# Mutations in a minibinder against a bacterial nuclear transport factor 2 family protein

Target sequence: MQPEEIRAIIKQAGDAWVKEDAEAFASLFGQEGEFIVPGNRWVGRDTIRDVAEGFFKSYSNIKVEIKQIIIEGDRAAVEWYWEDREDATNRLNRADDAIVIEFKNDQIVRFREYIDTQTWGG

Starting binder: SREELRELAEEFRRRAREALRNIKDEAARERLQRIADRFLEDAEAVLADDDADDEDLREAMRDLYGFLFFIRRLQ

This is the structural model for those sequences.
């Protein structure tokens, strides 16, 4: 893939969270794509869509600010700032994430998040 | 399916317990535990309801998935 195509998919992923559009996020993945976060691994577009839809039921006002994208071949490392709001309490949650992404056939086949545990505020 | 929801609820119970155990702020831990308990209770109610349809099952699964995504930052 060309670097600009990779950057566009990464921007679309962040935009999907900001727009609270679960289908837009899931559609970026290959049919058997892996979405990996601390403590969980989900495989396939249907499950990934359900994860995002479930999150949006209780959490909103999502902000994503991409800080850096490092690209090598069909892989990328992304640093982004994340913010959301817990609807029940109006608590704001912030995180700094590092994400390693693998692409194949112009789709995400693996999206693995690492989260700075020092950013948890509760 | 009911089997999928049942398996997810079992995994949710383990993962939510593990993630919440390490929270030092007791008020935050108790609040999040109550949220987790409510989602789990709702899932169990759907499993016990013989009239629950596929959308009922999927909604319960979405609740559990959404909380598991939320707690990723606690791992």
């Amino acid at each position: 893939m060309q670097p600009e195509e990779i950057r566009a998919i990464i921007k679309q992923a962040g935009d999907a969270w900001v727009k609270e559009d679960a289908e837009a996020f899931a559609s970026l993945f290959g049919q058997e794509g892996e979405f990996i976060v601390p403590g969980n691994r989900w495989v396939g577009r249907d499950t990934i869509r359900d994860v995002a839809e479930g999150f949006f039921k209780s959490y909103s006002n999502i902000k994503v600010e991409i800080k850096q994208i490092i690209i090598e071949g069909d892989r990328a490392a992304v640093e982004w700032y994340w913010e959301d709001r817990e609807d029940a309490t109006n608590r704001l949650n912030r995180a700094d994430d590092a994400i390693v992404i693998e692409f194949k056939n112009d789709q995400i086949v693996r999206f693995r998040e690492y989260i700075d545990t020092q950013t948890w505020g509760g | 399916s009911r089997e999928e929801l049942r398996e997810l609820a079992e995994e949710f119970r383990r993962r939510a317990r593990e993630a919440l155990r390490n929270i030092k702020d007791e008020a935050a831990r108790e609040r999040l535990q109550r949220i987790a308990d409510r989602f789990l209770e709702d899932a169990e109610a759907v499993l016990a309801d013989d009239d629950a349809d596929d959308e009922d099952l999927r909604e319960a699964m979405r609740d559990l998935y959404g909380f598991l995504f939320f707690i990723r930052r606690l791992q």

Every structure and effect reported here was predicted computationally rather than measured.

## R62Y+R73W

The first round changed two arginines in the binder's third helix. Arg62 formed salt bridges with target Asp50 and Glu53, while Arg73 paired with Asp84 and lay against Asn93, Ile115 and Trp120. The binder bearing R62Y+R73W was predicted to hold the target far more weakly than the starting design, which remained the incumbent. No reliable binding mode emerged, so new contacts could not be assigned. Removing two positive charges that faced acidic residues may have contributed.

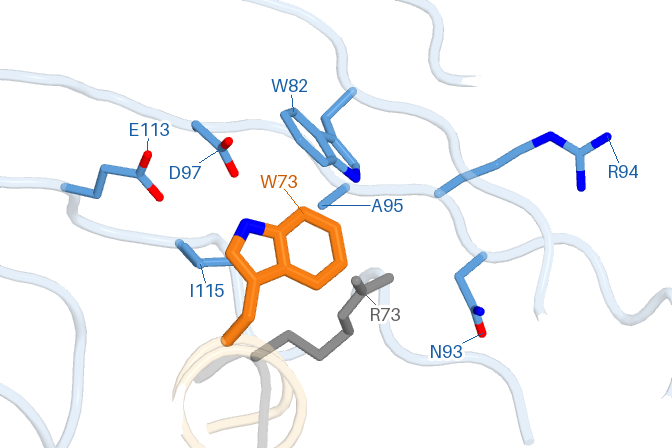
R73W overlaid on the earlier design's pose near target Trp82, Asn93 and Ile115, with the old side chain gray, the new one orange and target residues blue. Dashes in these pictures mark polar contacts in a single prediction; only those that persist from model to model count as bonds in the text.

## F69I+R72S

In helix 3, binder Phe69 occupied a hydrophobic pocket lined by target Trp17, Phe35, Val37, Trp42, Val51, Phe55 and Trp82. Binder Arg72 lay against Val37 and Ile115 and paired with Glu113. Introduced together, F69I+R72S was a large setback for predicted binding and was discarded. Ile69 no longer reached Trp17, Val37 or Trp82, and Ser72 touched only Val37 and Pro38. An underfilled pocket, the lost salt bridge or both could have been responsible.

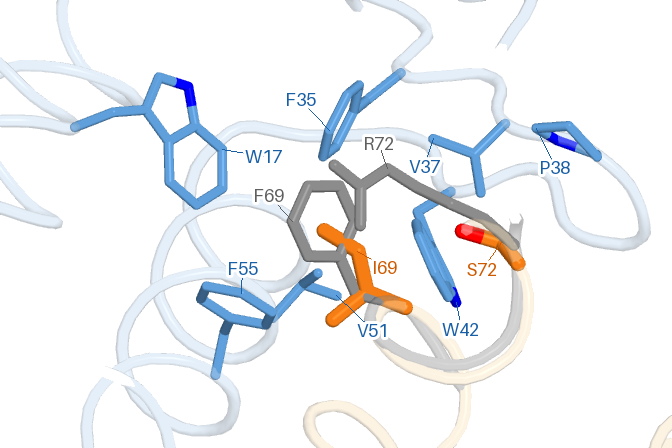
F69I+R72S among target Trp17, Phe35, Val37, Pro38, Trp42, Val51 and Phe55.

## E4R+A60V

Neither Glu4, in the binder's first helix, nor Ala60, in its third, made a persistent contact with the target. Variant E4R+A60V gave a gain in predicted affinity and became the incumbent. Neither new side chain engaged the target steadily in this round, and binder Arg73 lost its contact with Ile115, so the contacts did not explain the gain.

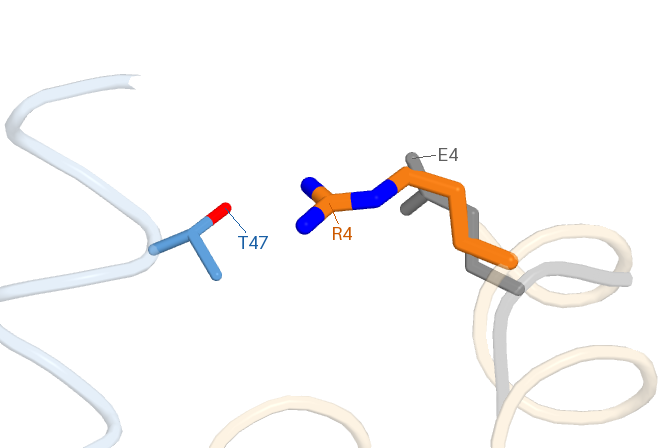
E4R shown with target Thr47.

## R15K+Y65R

Binder Arg15, in helix 1, hydrogen-bonded to the backbone of target Gly39 and to Asn40, against which it also packed. Tyr65, in helix 3, covered target Trp42, Thr47, Asp50 and Val51. In mutant R15K+Y65R, modelled binding was diminished, and the incumbent stood. Lys15 kept the hydrogen bonds but not the packing. Arg65 paired with Asp50 but left Trp42, while binder Arg58 lost its own bridge to Asp50 and Leu68 lost Trp42. The new ion pair may merely have displaced another while uncovering the tryptophan.

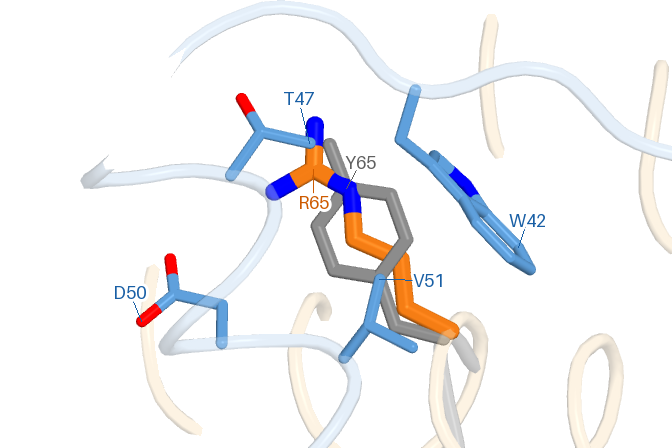
Y65R beside target Trp42, Thr47, Asp50 and Val51.

## R62L+R73W

In the incumbent, Arg62 still paired with target Asp50 and Glu53, and Arg73 bridged to Asp84 while touching Asn93 and Trp120. With R62L+R73W, predicted binding worsened, and the pair was dropped. Leu62 lay along Asp50, Glu53, Gly54 and Lys57, and Trp73 settled against Trp82, Asn93, Ala95 and Ile115. This packing apparently did not make up for the lost polar interactions. Since the first round also contained R73W, leucine seemed less disruptive than tyrosine at position 62, although the backgrounds differed.

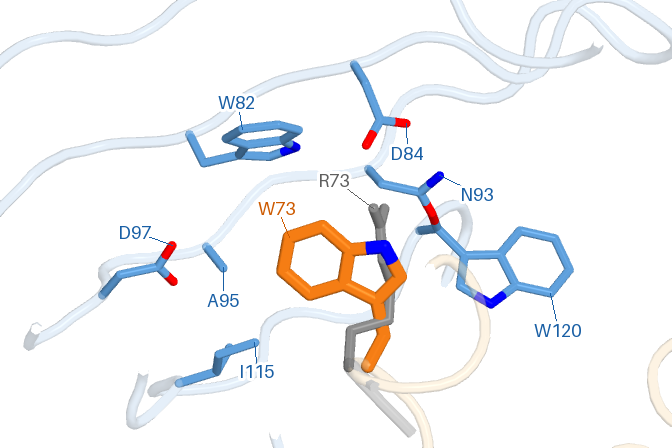
R73W near target Trp82, Asp84, Asn93, Ala95, Ile115 and Trp120.

## R58E+E59L

Early in helix 3, binder Arg58 paired with target Asp50, though it also lay near the like-charged Arg49. Binder Glu59 paired with Lys57. The binder bearing R58E+E59L was expected to bind less tightly than the incumbent and was set aside. Glu58 now placed a negative charge beside Asp50, and Leu59 only grazed Lys57. Both salt bridges had gone, and turning an attraction into a repulsion plausibly added to the cost.

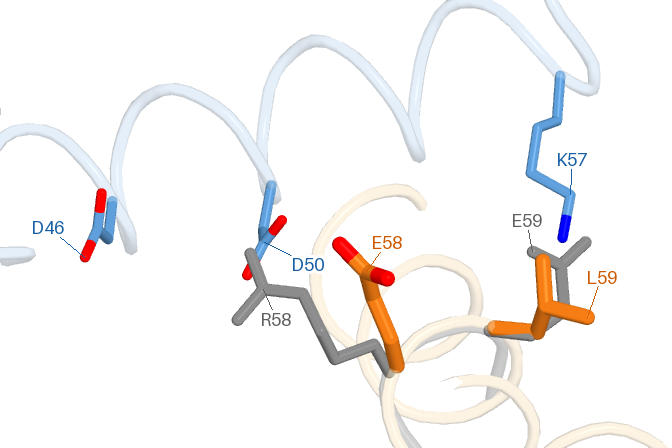
R58E+E59L with target Asp46, Asp50 and Lys57.

## A28D+L32Y

In the binder's second helix, Ala28 made only marginal contact with target Arg91, as did Leu32 with Glu86. Introduced into the incumbent, A28D+L32Y was an improvement for predicted binding and was carried forward alongside E4R+A60V. Asp28 formed a salt bridge with Arg91, and Tyr32 both packed against Glu86 and hydrogen-bonded to it. Elsewhere, binder Arg73 gained a hydrogen bond to Asn93, while Arg31 lost contact with Thr89 and Phe70 with Phe55. Giving two charged target residues polar partners probably helped, though neither mutation was tested alone.

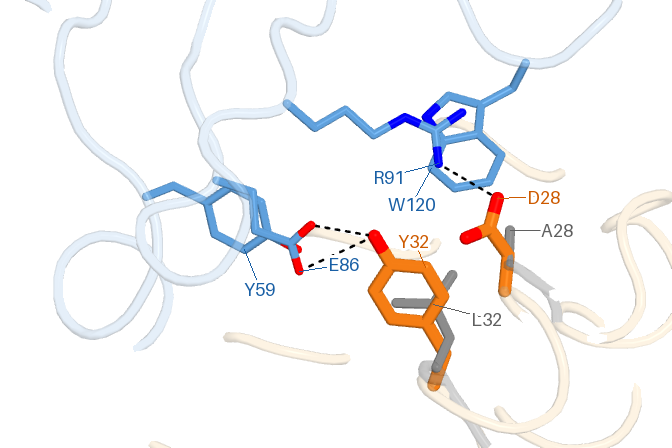
A28D+L32Y with target Tyr59, Glu86, Arg91 and Trp120.

## E41A+Y65L

Binder Glu41, in helix 2, had no lasting target contact, whereas Tyr65 rested on Trp42, Thr47, Asp50 and Val51. Variant E41A+Y65L was about level with the incumbent in predicted affinity and was not adopted. Ala41 stayed clear of the target, and Leu65 gave up only Thr47. An aliphatic side chain thus appeared sufficient to cover Trp42 and Val51.

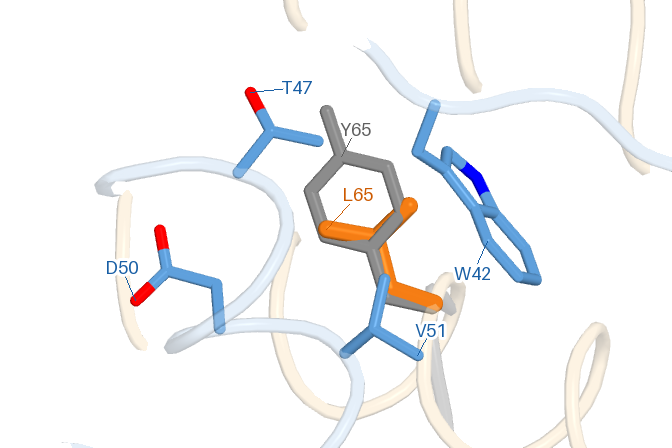
Y65L against target Trp42, Thr47, Asp50 and Val51.

## D51G+R62K

Asp51 lay in a binder loop without a steady target partner, and Arg62 by now engaged only target Asp50. In mutant D51G+R62K, computed binding was preserved, leaving the incumbent in place. Gly51 formed no stable contact. Lys62 packed along Asp50 and Glu53 and moved its salt bridge to Glu53, which binder Arg58 also engaged. This acidic stretch of target helix seemed to accept either basic residue.

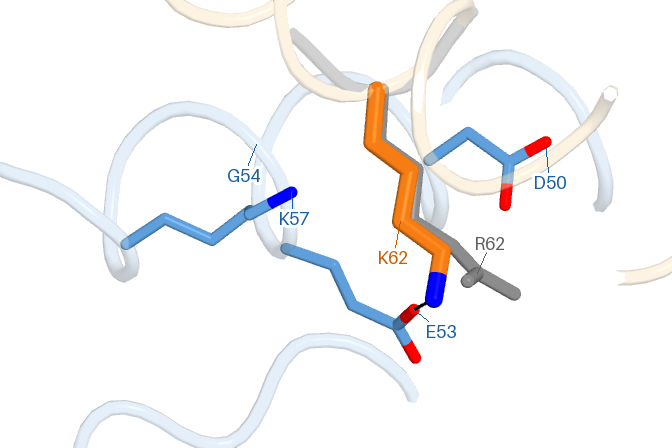
R62K near target Asp50, Glu53, Gly54 and Lys57.

## Y65N+R73Y

This round replaced binder Tyr65, on the target patch around Trp42 and Val51, and Arg73, which paired with Asp84, hydrogen-bonded to Asn93 and touched Trp120. With Y65N+R73Y, predicted binding held roughly steady, and the incumbent was retained. Asn65 hydrogen-bonded to Trp42 and touched Val51. Tyr73 hydrogen-bonded to Trp82 and Asp84 while keeping the packing on Asn93 and Trp120. Its hydroxyl may have stood in for the arginine's charge by engaging Asp84, which Trp73 had not done.

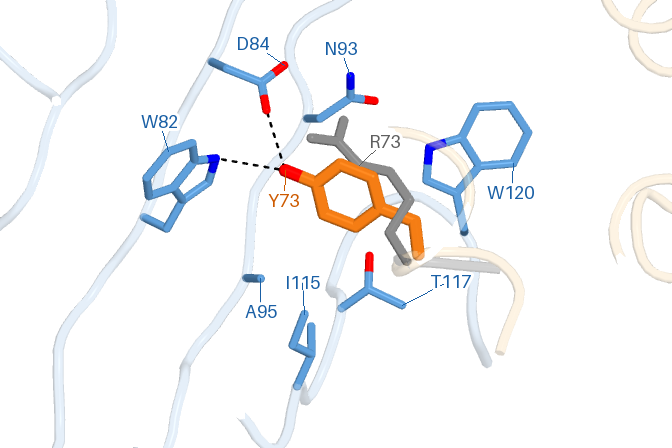
R73Y among target Trp82, Asp84, Asn93 and Trp120.

## R15M+F69V

Binder Arg15 supplied the hydrogen bonds to target Gly39 and Asn40, and Phe69 filled the hydrophobic pocket. The binder bearing R15M+F69V was predicted to bind much more poorly than the incumbent and was rejected. It could not be placed on the target with confidence. Methionine lacks arginine's side-chain hydrogen-bond donors and valine is much smaller than phenylalanine, so both sites may have suffered.

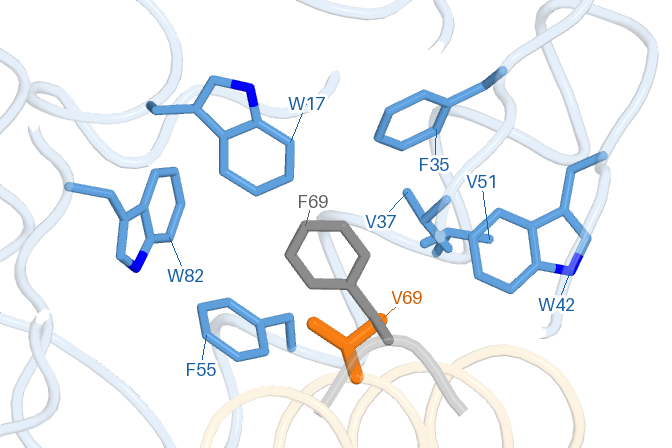
F69V overlaid on the earlier design's pose, among target Trp17, Phe35, Val37, Trp42, Val51, Phe55 and Trp82.

## E59R+R62K

Binder Glu59 formed a salt bridge with target Lys57, and Arg62 one with Asp50. Introduced together, E59R+R62K was an essentially neutral change for predicted binding and was not kept. Arg59 scarcely touched Lys57, and Lys62 again paired with Glu53. The bridge from position 59 therefore looked dispensable, perhaps because binder Asp63 also served Lys57. In hindsight, this cast more suspicion on R58E in the R58E+E59L pair.

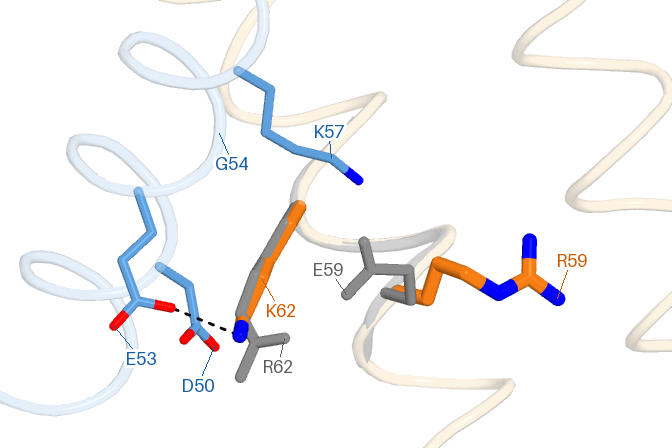
E59R+R62K with target Asp50, Glu53, Gly54 and Lys57.

## R4E+R62K

In the current incumbent's model, Arg4 hydrogen-bonded to target Thr47, while Arg62 paired with Asp50. Variant R4E+R62K, which restored the original glutamate, showed approximate parity in predicted affinity, so the incumbent stayed. Glu4 lost the hydrogen bond, and Lys62 bridged to Glu53. Arg4 thus seemed to matter little here, which hinted that A60V had contributed to the earlier gain without establishing it.

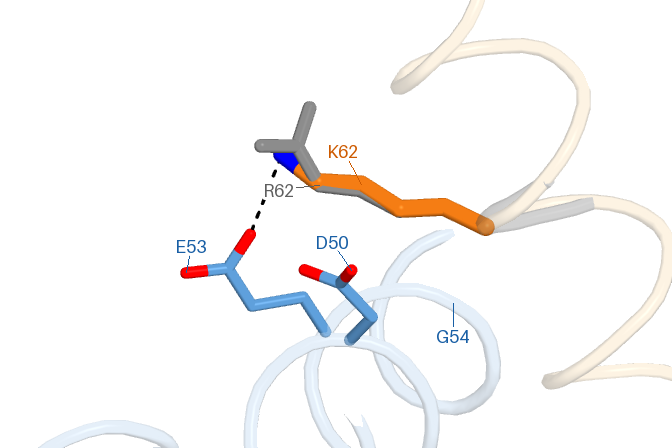
R62K beside target Asp50, Glu53 and Gly54.

## L68I+L74Y

Toward the end of helix 3, binder Leu68 rested on target Trp42 and Leu74 on Trp120. In mutant L68I+L74Y, modelled binding was sharply diminished, and both mutations were discarded. Ile68 kept Trp42 and also touched Asn40, while binder Arg15 lost its hydrogen bond and packing with Asn40. Tyr74 contacted Gly122 instead of Trp120. The branched isoleucine may have disturbed the Asn40 site, and the tyrosine may have fitted poorly against Trp120, but their shares could not be separated.

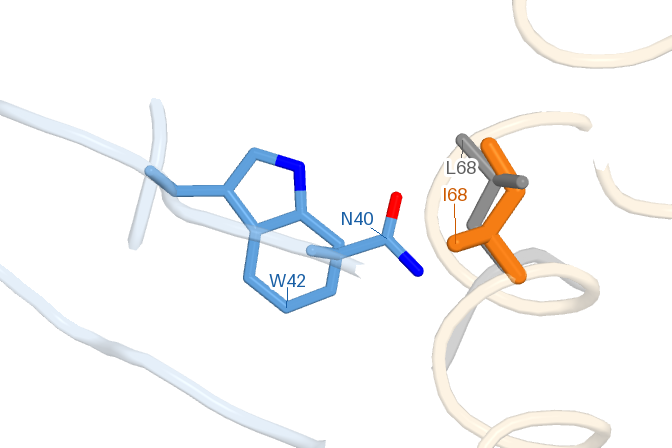
L68I next to target Asn40 and Trp42.

## I23F+R62H

Ile23, in a binder loop, had no regular contact with the target, and Arg62 held its salt bridge to Asp50. With I23F+R62H, predicted binding worsened, and the incumbent remained. Phe23 reached target Trp120, and His62 hydrogen-bonded to Asp50 while packing along Asp50, Glu53 and Gly54. Binder Arg73 lost its hydrogen bond to Asn93. Histidine is mostly uncharged at neutral pH and may have suited this acidic surface less well than arginine or lysine, although a cost from Phe23 could not be excluded.

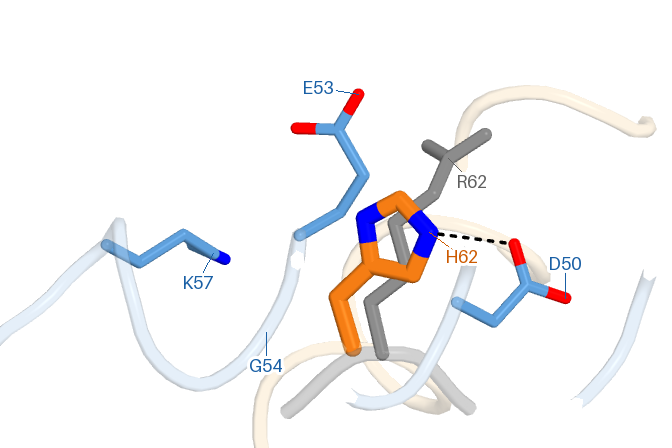
R62H near target Asp50, Glu53, Gly54 and Lys57.

## L68H+F69S

Binder Leu68 and Phe69 both contacted target Trp42, with Phe69 extending into the pocket beside it. The binder bearing L68H+F69S was expected to bind far more weakly than the incumbent and was dropped. The model offered no dependable pose. Polar side chains probably matched this nonpolar surface badly, and serine would have left much of the pocket empty.

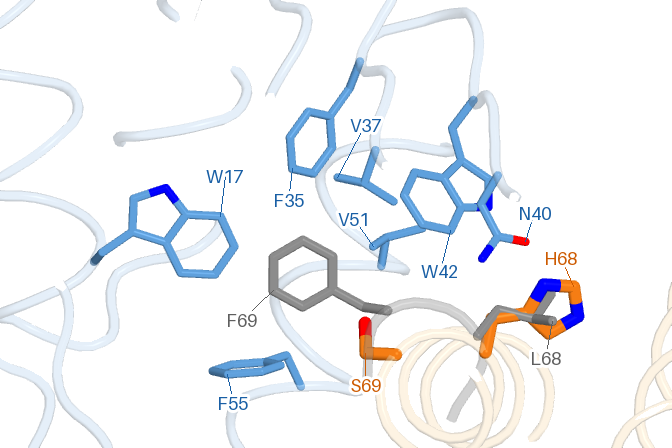
L68H+F69S with target Trp17, Phe35, Val37, Asn40, Trp42, Val51 and Phe55.

## R4Q+R62K

This round returned to binder Arg4, hydrogen-bonded to target Thr47, and Arg62, paired with Asp50. Introduced into the incumbent, R4Q+R62K made little difference to predicted binding and was not adopted. Gln4 made no steady contact, and Lys62 once more paired with Glu53. The result again suggested that the Thr47 hydrogen bond was expendable and lysine an adequate substitute at position 62.

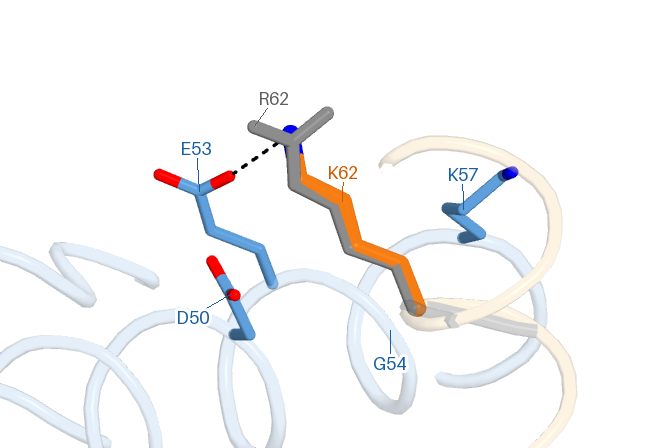
R62K with target Asp50, Glu53, Gly54 and Lys57.

## The final design and the target's preferences

The best design carried E4R+A28D+L32Y+A60V. Its interface was modelled with confidence, and it was predicted to bind far better than the starting binder.

Final binder: SRERLRELAEEFRRRAREALRNIKDEADRERYQRIADRFLEDAEAVLADDDADDEDLREVMRDLYGFLFFIRRLQ

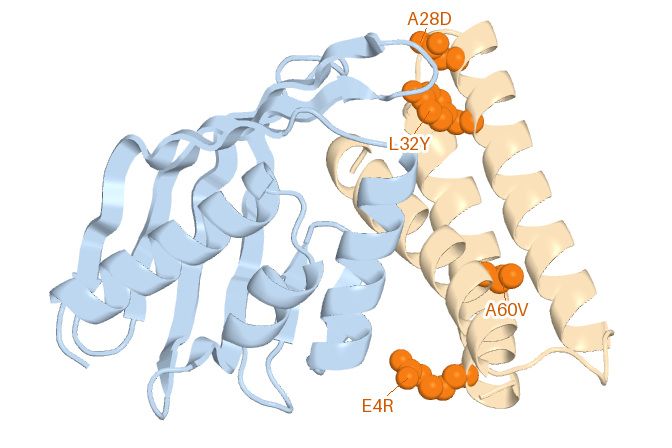
The whole final complex, with the target pale blue, the binder pale orange and the side chains that differ from the start as orange spheres.

The predictions favored a large aromatic residue at binder position 69, filling the target pocket around Trp17, Phe35, Phe55 and Trp82. Every variant with a smaller side chain there fared far worse, although each carried a second mutation. They also favored keeping Leu68 on target Trp42, Leu74 on Trp120, Arg15 at Gly39 and Asn40, and Arg72 opposite Glu113, again on the evidence of paired changes.

Around that core, the predictions favored complementary polar groups: basic residues at binder positions 58 and 62 facing target Asp50 and Glu53, arginine or tyrosine at 73 to engage Asp84, and Asp28 with Tyr32 to meet Arg91 and Glu86. Position 65 tolerated tyrosine, leucine or asparagine, all of which kept contact with Trp42, and positions 4 and 59 appeared permissive. The changes to avoid, by these predictions, were shrinking the residue in the pocket, uncovering Trp42 or Trp120, placing an acid beside Asp50, and exchanging the basic residue at 62 or 73 for bulk that left the target's carboxylates without a partner.